The target is nucleoside 2-deoxyribosyltransferase from Sordariomycetes.

Target sequence: MTGKSVFFAGTTSRGDWRKDLADSISHLSVTIFNPFRPDWDSTWKENISDERFKGQVEWELEMQERADIVVVYFEPETEAHISLLELGLCARSGKAIVACSELYKKRGNVQVVCARYGIPLVDNFEALQEKLVRKLGESDHNAP

Starting minibinder sequence: MLTEAQIEKLKDELRDYYRAQGYPIDPKVPNRIIPAIIFGKMRALGLTIDEQLAQADRLMDLAR

All structures and binding effects described here come from computed models of the complex, not from measurements.

The first mutant, made with the starting design as the template, is Ile33→Met. Ile33 lies in the binder's strand and rests against the target's Ala22 and Ile32. The result is a large predicted loss, and the template is kept. The mutant cannot be placed reliably on the target, so its contacts are unknown. A longer, more flexible side chain may fit this spot poorly even though it is still hydrophobic.

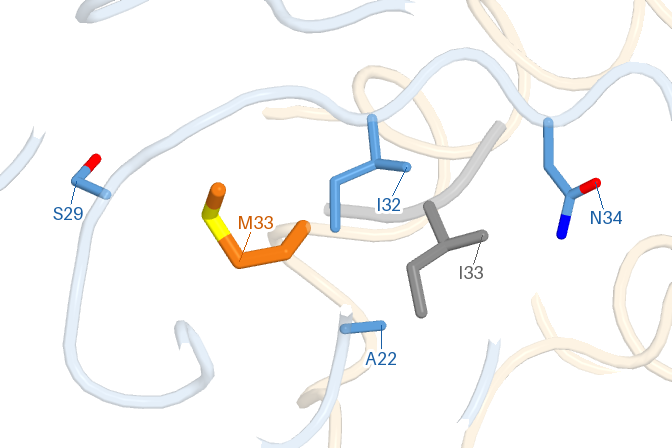
Ile33→Met laid onto the template's pose, with the old side chain gray, the new one orange, and target Ala22, Ser29, Ile32 and Asn34 blue. Throughout, dashed lines are the polar contacts of just the one model drawn; the description keeps to bonds found in a majority of the models.

Val29→Ala/Ile33→Ala shortens that same isoleucine along with a loop valine that touches target Ser26. This mutant is predicted to bind more weakly and is set aside. Ala29 makes no lasting contact, Ala33 keeps target Ile32 but loses Ala22, and binder Ile34 gives up its backbone hydrogen bond to target Asn34. Reduced packing may loosen the strand, though either mutation could be responsible.

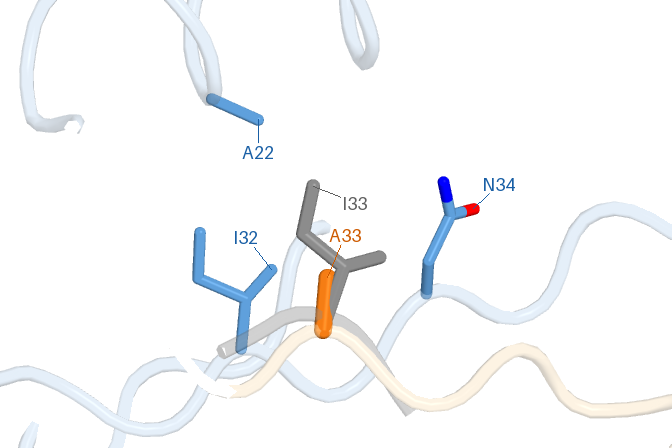
Ile33→Ala with target Ala22, Ile32 and Asn34.

Arg32→Asn changes a strand residue that hydrogen-bonds to target Thr2 and pairs, backbone to backbone, with target Val30 and Ile32. The mutation is predicted to diminish binding, so arginine stays. Asn32 still pairs with target Ile32 and bonds to the Val30 backbone, but the Thr2 bond goes, and binder Pro30 leaves target His27, Leu28 and Ser29. Arginine's reach may help seat the neighbouring loop.

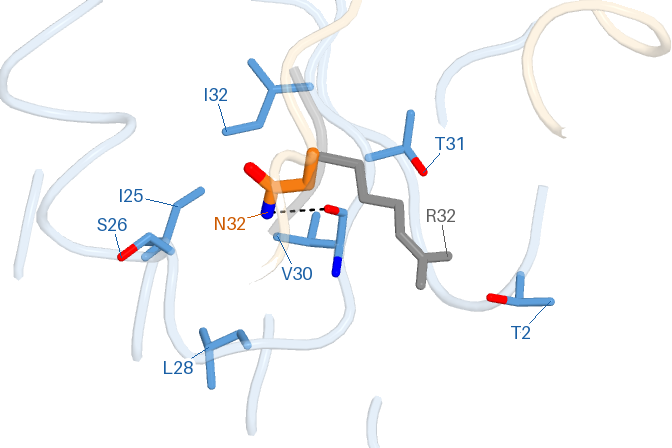
Arg32→Asn with target residues including Thr2, Val30, Thr31 and Ile32.

Gly22→Leu adds a side chain to a binder loop that only grazes target Lys19. A predicted loss follows, and the mutation is dropped. Leu22 makes the same faint contact, while binder Arg43 gains a salt bridge to target Glu58. These contacts do not explain the loss; perhaps the loop needs a backbone shape that glycine adopts more easily.

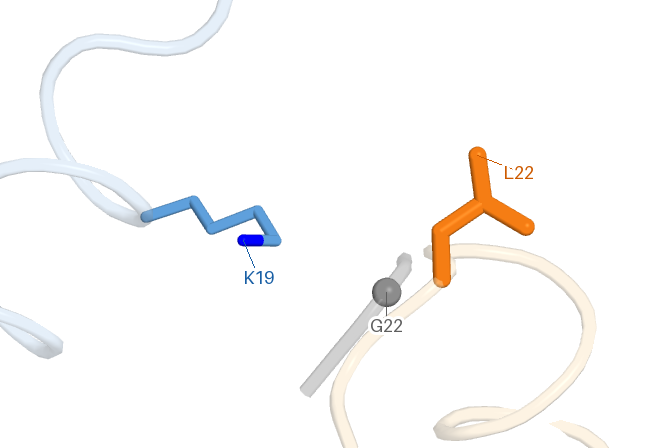
Gly22→Leu beside target Lys19.

In the binder's second helix, Phe39→Asp replaces a ring that lies against target Phe33 and Trp59. The mutant is predicted to bind far more weakly and is discarded. No dependable binding arrangement emerges. The likely cost is twofold: aromatic packing is removed, and a charge that prefers water is placed against a hydrophobic patch.

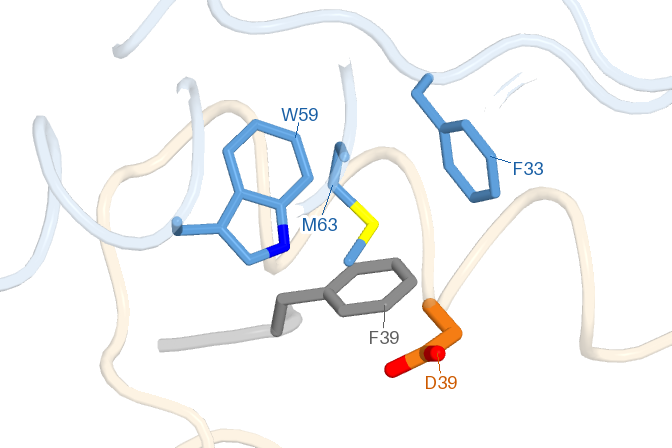
Phe39→Asp laid onto the template's pose, with target Phe33, Trp59 and Met63.

Ile49→Asp alters the third helix where it meets target Glu62, Met63 and Arg66. Predicted binding is essentially unchanged, and the template keeps isoleucine. Asp49 touches only target Glu62, bringing like charges close together. That this is tolerated suggests a peripheral position, where water can screen the repulsion and packing contributes little.

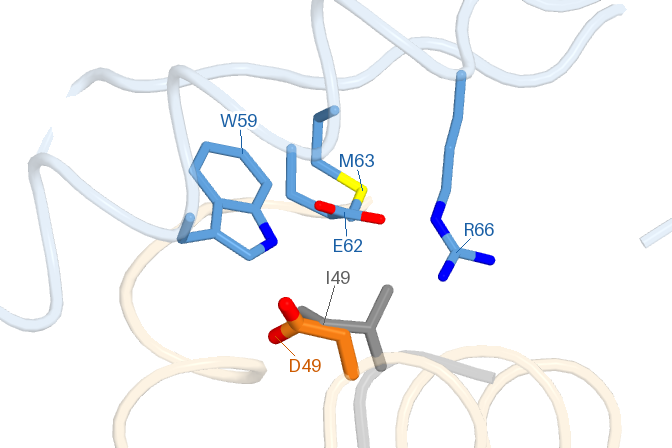
Ile49→Asp with target Trp59, Glu62, Met63 and Arg66.

Ile37→Asp/Ile49→His changes that position again, together with a second-helix isoleucine that contacts target Arg37 and Asp39. The pair is predicted to diminish binding and is not kept. Asp37 retains only target Arg37, while His49 meets target Trp59, Glu62 and Met63. In the binder's loop, Val29 loses its contact and Asn31 its hydrogen bonds. Repulsion between the new aspartate and target Asp39 is plausible, but the histidine may also contribute.

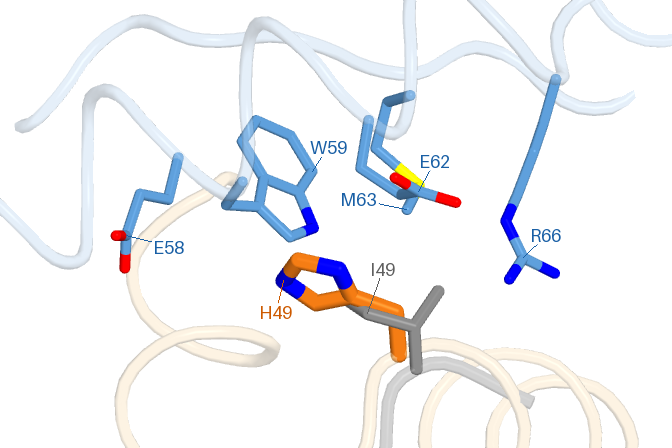
Ile49→His with target Glu58, Trp59, Glu62, Met63 and Arg66.

Ile34→Ser replaces a strand residue that leans on target Thr31 and pairs with the backbone of target Ile32 and Asn34. The prediction is about level with the template, which is retained. The binder shifts, however. Ser34 bonds to the backbone of target Phe36, binder Tyr17 and Tyr23 bond to target Asp39, and binder Val29 and Pro30 lose contacts. The new interactions seem to offset the old ones, so similar outcomes need not mean similar interfaces.

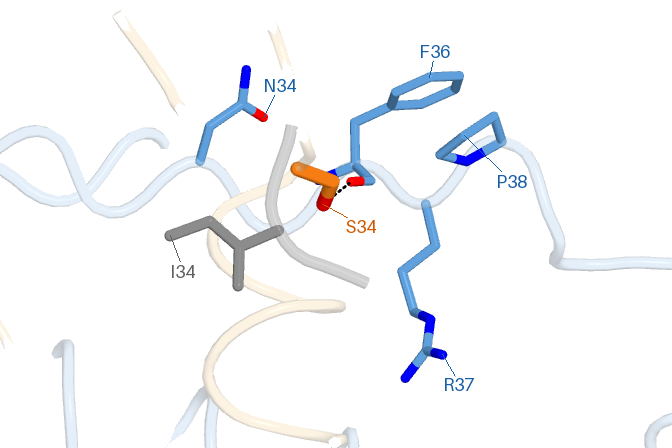
Ile34→Ser with the template laid onto the new pose, showing target Asn34, Phe36, Arg37 and Pro38.

Arg32→Gly/Ala36→Arg removes the side chain that reaches target Thr2 and enlarges a second-helix alanine, which bonds to the backbone of target Asn34 and nestles against Pro35, Arg37 and Trp59. The predicted loss is large, and neither mutation is retained. The models settle on no trustworthy pose. Glycine could make the strand too flexible, and arginine could crowd the alanine's space beside positive target Arg37.

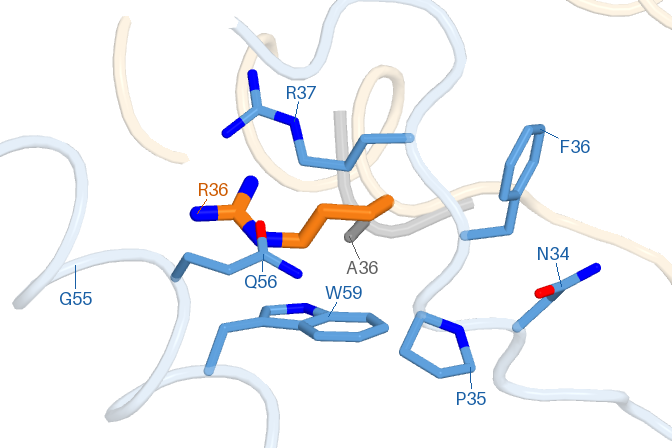
Ala36→Arg with target residues including Asn34, Pro35, Arg37 and Trp59.

Glu8→Arg reverses a charge in the first helix, at a position with no persistent target contact. This mutant is predicted to bind more tightly and becomes the template. Arg8 also stays clear of the target, so contacts offer no explanation. An effect on overall charge or on the binder's own helix is possible.

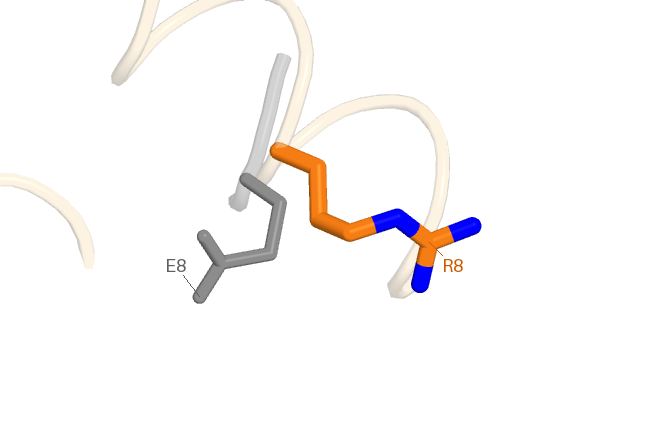
Glu8→Arg, with no target residue near enough to draw.

Asn31→Thr/Ile34→Ala changes both loop and strand. In the current template, Asn31 bonds to the backbone of target Ala22 and Leu28 and touches Ser26, Val30 and Ile32, while Ile34 rests on target Thr31 and Phe33. The outcome is a large predicted gain, and both mutations join Arg8 in the template.

Binder Thr31 gives up the Ala22 bond but now bonds to the backbone of target Ile25, Ser26 and Leu28. Its hydroxyl probably suits the free carbonyl groups where the target's helix ends. Ala34 preserves the strand pairing and the contact with target Phe33. The threonine's bonds are an attractive explanation, although neither mutation is tested alone.

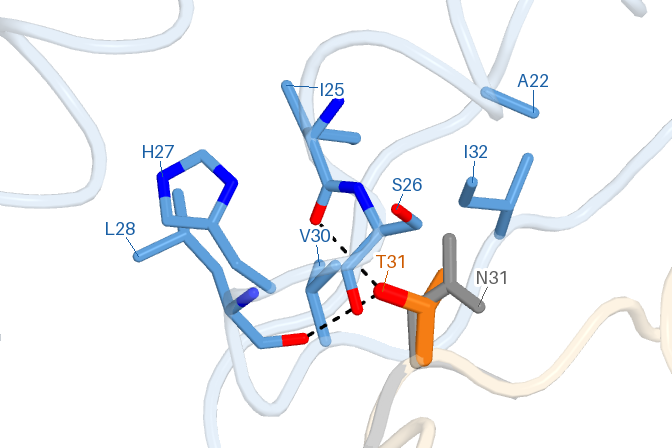
Asn31→Thr with target residues including Ala22, Ile25, Ser26 and Leu28.

Ala34→Ile/Phe39→Asn restores the strand isoleucine beside target Phe33 and replaces the ring that, in this template, lies on target Trp59. Binding is predicted to weaken, so the template stands. Ile34 regains target Thr31, Asn39 still touches Trp59, and binder Arg43 trades its bond to target Gly55 for a salt bridge to Glu51. A small amide probably substitutes poorly for an aromatic ring, though the reversion may share the cost.

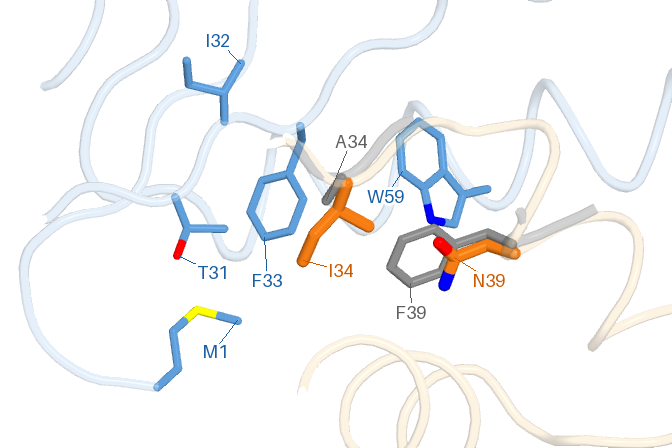
Ala34→Ile/Phe39→Asn with target Met1, Thr31, Ile32, Phe33 and Trp59.

Tyr17→Glu/Ile33→Val changes a first-helix tyrosine lying against target Pro38 and the strand isoleucine touching target Ile32. Together they are predicted to diminish binding sharply, and both are dropped. The complex is too uncertain for its contacts to be read. Glutamate lacks the flat ring that suits proline, and valine offers less hydrophobic surface than isoleucine; either could matter.

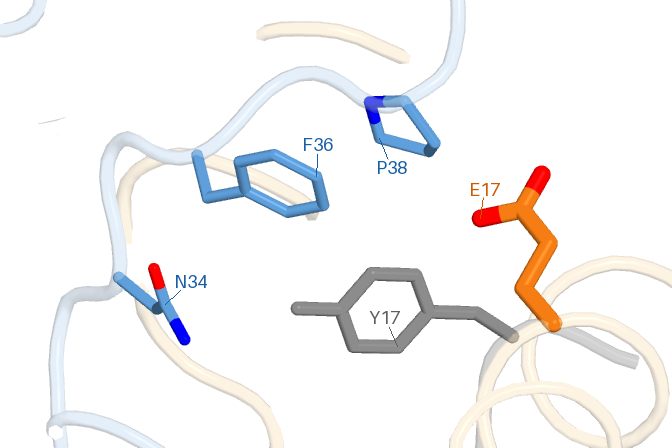
Tyr17→Glu laid onto the template's pose, with target Asn34, Phe36 and Pro38.

Phe39→Asn/Arg43→Leu falls within the second helix. Phe39 contacts target Trp59, while Arg43 bonds to the backbone of target Gly55 and sits near the like charge of target Arg37. This mutant is predicted to bind much more weakly and is set aside. Asn39 still reaches the tryptophan, but Leu43 finds no steady partner, and binder Leu53 loses target Met63. The loss exceeds that of the earlier Asn39 mutant, hinting that Arg43 is useful, although the two also differ at binder position 34.

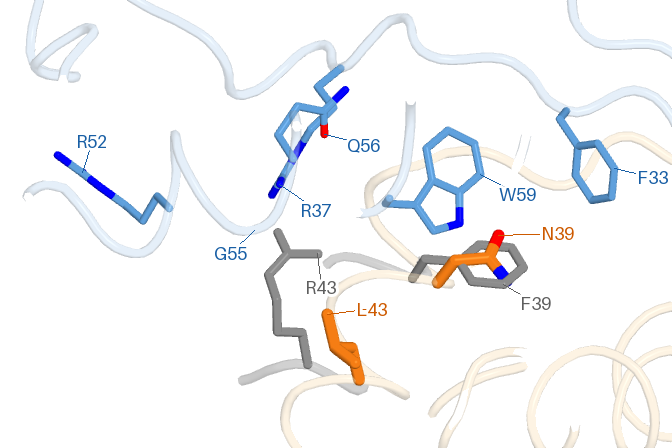
Phe39→Asn/Arg43→Leu with target residues including Phe33, Arg37, Gly55 and Trp59.

Arg32→Glu/Pro35→Val alters two strand residues. Besides its backbone pairing, Arg32 here touches target Met1 and bonds to target Thr31; Pro35 only brushes target Asn34 and Trp59. A large predicted loss leaves the template as it is. With no reliable pose, the cause is uncertain. The charge reversal may disrupt arginine's interactions, or removing proline may loosen the backbone leading into the second helix.

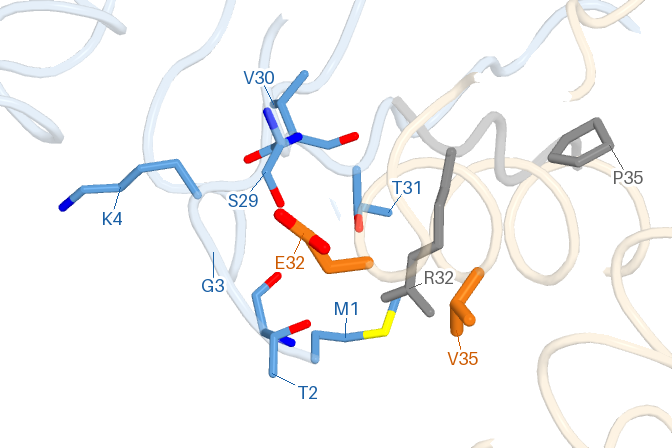
Arg32→Glu/Pro35→Val laid onto the template's pose, with target residues including Met1, Thr2, Val30 and Thr31.

Gln55→Glu adds a negative charge in the third helix, where glutamine has no regular partner on the target. The mutation is predicted to boost binding and enters the template. Glu55 has no such partner either, but binder Pro30 picks up target Ser26, binder Phe39 regains target Phe33, and binder Asp57 bonds to the backbone of target Met1. The benefit appears indirect, perhaps through a small adjustment in how the helices sit.

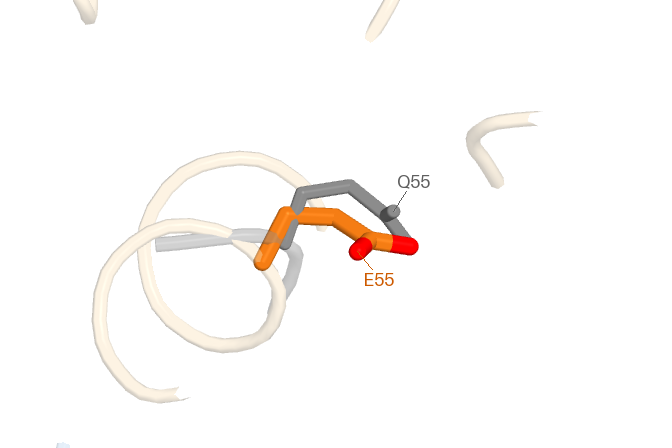
Gln55→Glu, with no target residue near enough to draw.

Val29→Leu lengthens the loop side chain resting on target Ser26. There is no appreciable predicted change, and valine stays. Leu29 only skims that serine, and binder Pro30 loses its contact with it, suggesting that these particular contacts contribute little.

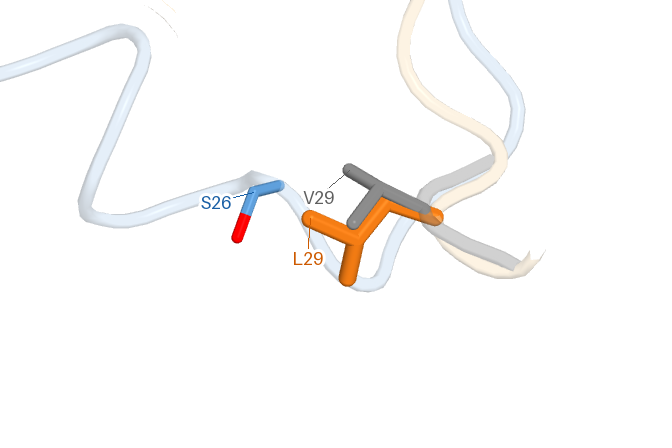
Val29→Leu beside target Ser26.

Tyr17→Pro/Phe39→Leu replaces two aromatic residues, the first touching target Pro38 and the second target Phe33 and Trp59. The mutant is predicted to bind far more weakly and is discarded. No convincing placement on the target is found. Proline may distort the first helix, and leucine may cover the aromatic patch less well, but their effects cannot be separated.

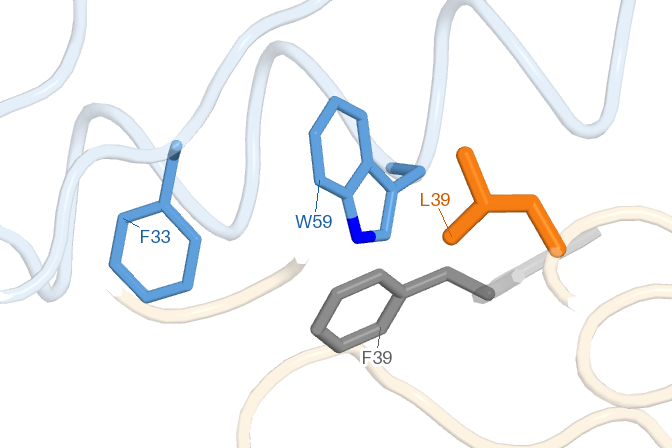
Phe39→Leu laid onto the template's pose, with target Phe33 and Trp59.

Ile37→Thr/Leu53→Phe changes the isoleucine beside target Arg37 and Asp39 and a third-helix leucine set among target Met1, Phe33, Met63 and Arg66. The result is a predicted loss, so neither is adopted. Thr37 touches target Arg37 and Pro38, and Phe53 keeps leucine's partners. However, binder Phe39 loses target Phe33, and binder Asp57 loses its bond to target Met1. The bulkier ring may displace its neighbours, or threonine may pack less well than isoleucine.

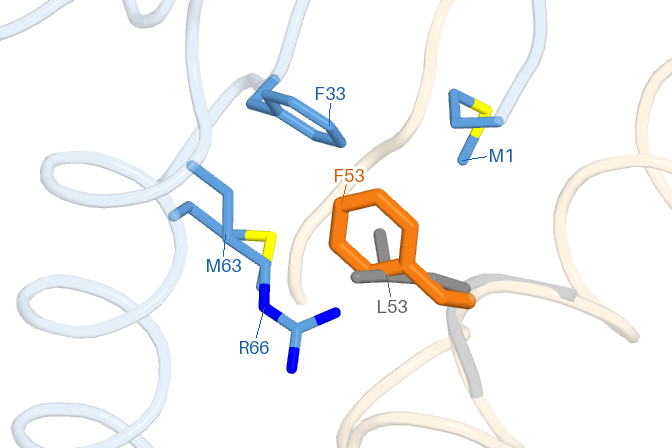
Leu53→Phe with target Met1, Phe33, Met63 and Arg66.

The best design overall carries Glu8→Arg/Asn31→Thr/Ile34→Ala/Gln55→Glu. It is predicted to bind much more tightly than the starting design, with a confidently modelled interface.

Final sequence: MLTEAQIRKLKDELRDYYRAQGYPIDPKVPTRIAPAIIFGKMRALGLTIDEQLAEADRLMDLAR

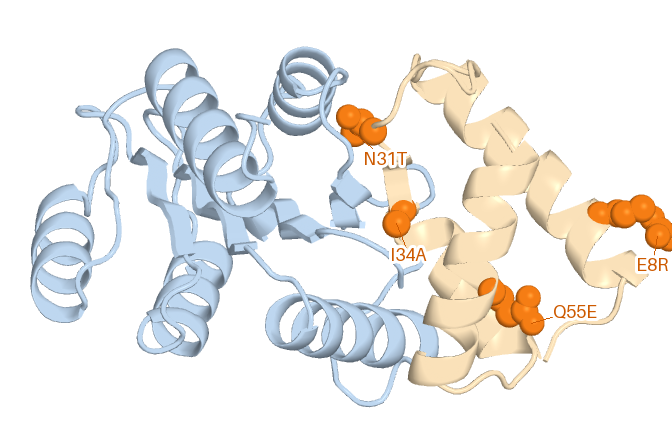
The whole final complex, with the target pale blue, the binder pale orange and the side chains that differ from the start as orange spheres.

Against this target, the predictions favor a binder whose residues 32 to 36 make backbone hydrogen bonds along the target's strand from Val30 to Asn34. On the binder, they favor arginine at 32, reaching toward the target's N-terminus, and branched, hydrophobic isoleucine at 33. The largest predicted gain pairs a small alanine at 34 with threonine at 31, whose hydroxyl can engage the end of a target helix.

The other anchor appears to be the target's hydrophobic patch of Phe33, Trp59 and Met63, best covered here by the binder's aromatic Phe39 and aliphatic Leu53. Double mutants suggest, less firmly, keeping the binder's aromatic Tyr17, small Ala36, hydrophobic Ile37 and hydrogen-bonding Arg43. Away from the interface, Arg8 and Glu55 each bring a predicted gain, while binder positions 29 and 49 tolerate leucine and aspartate respectively.

On the binder, the predictions argue against a negative charge at 39, methionine at 33, shortening Arg32 and adding bulk at Gly22. Every mutant that replaces Arg32, Ile33 or Phe39 is predicted to bind more weakly, making these the residues the predictions most favor preserving.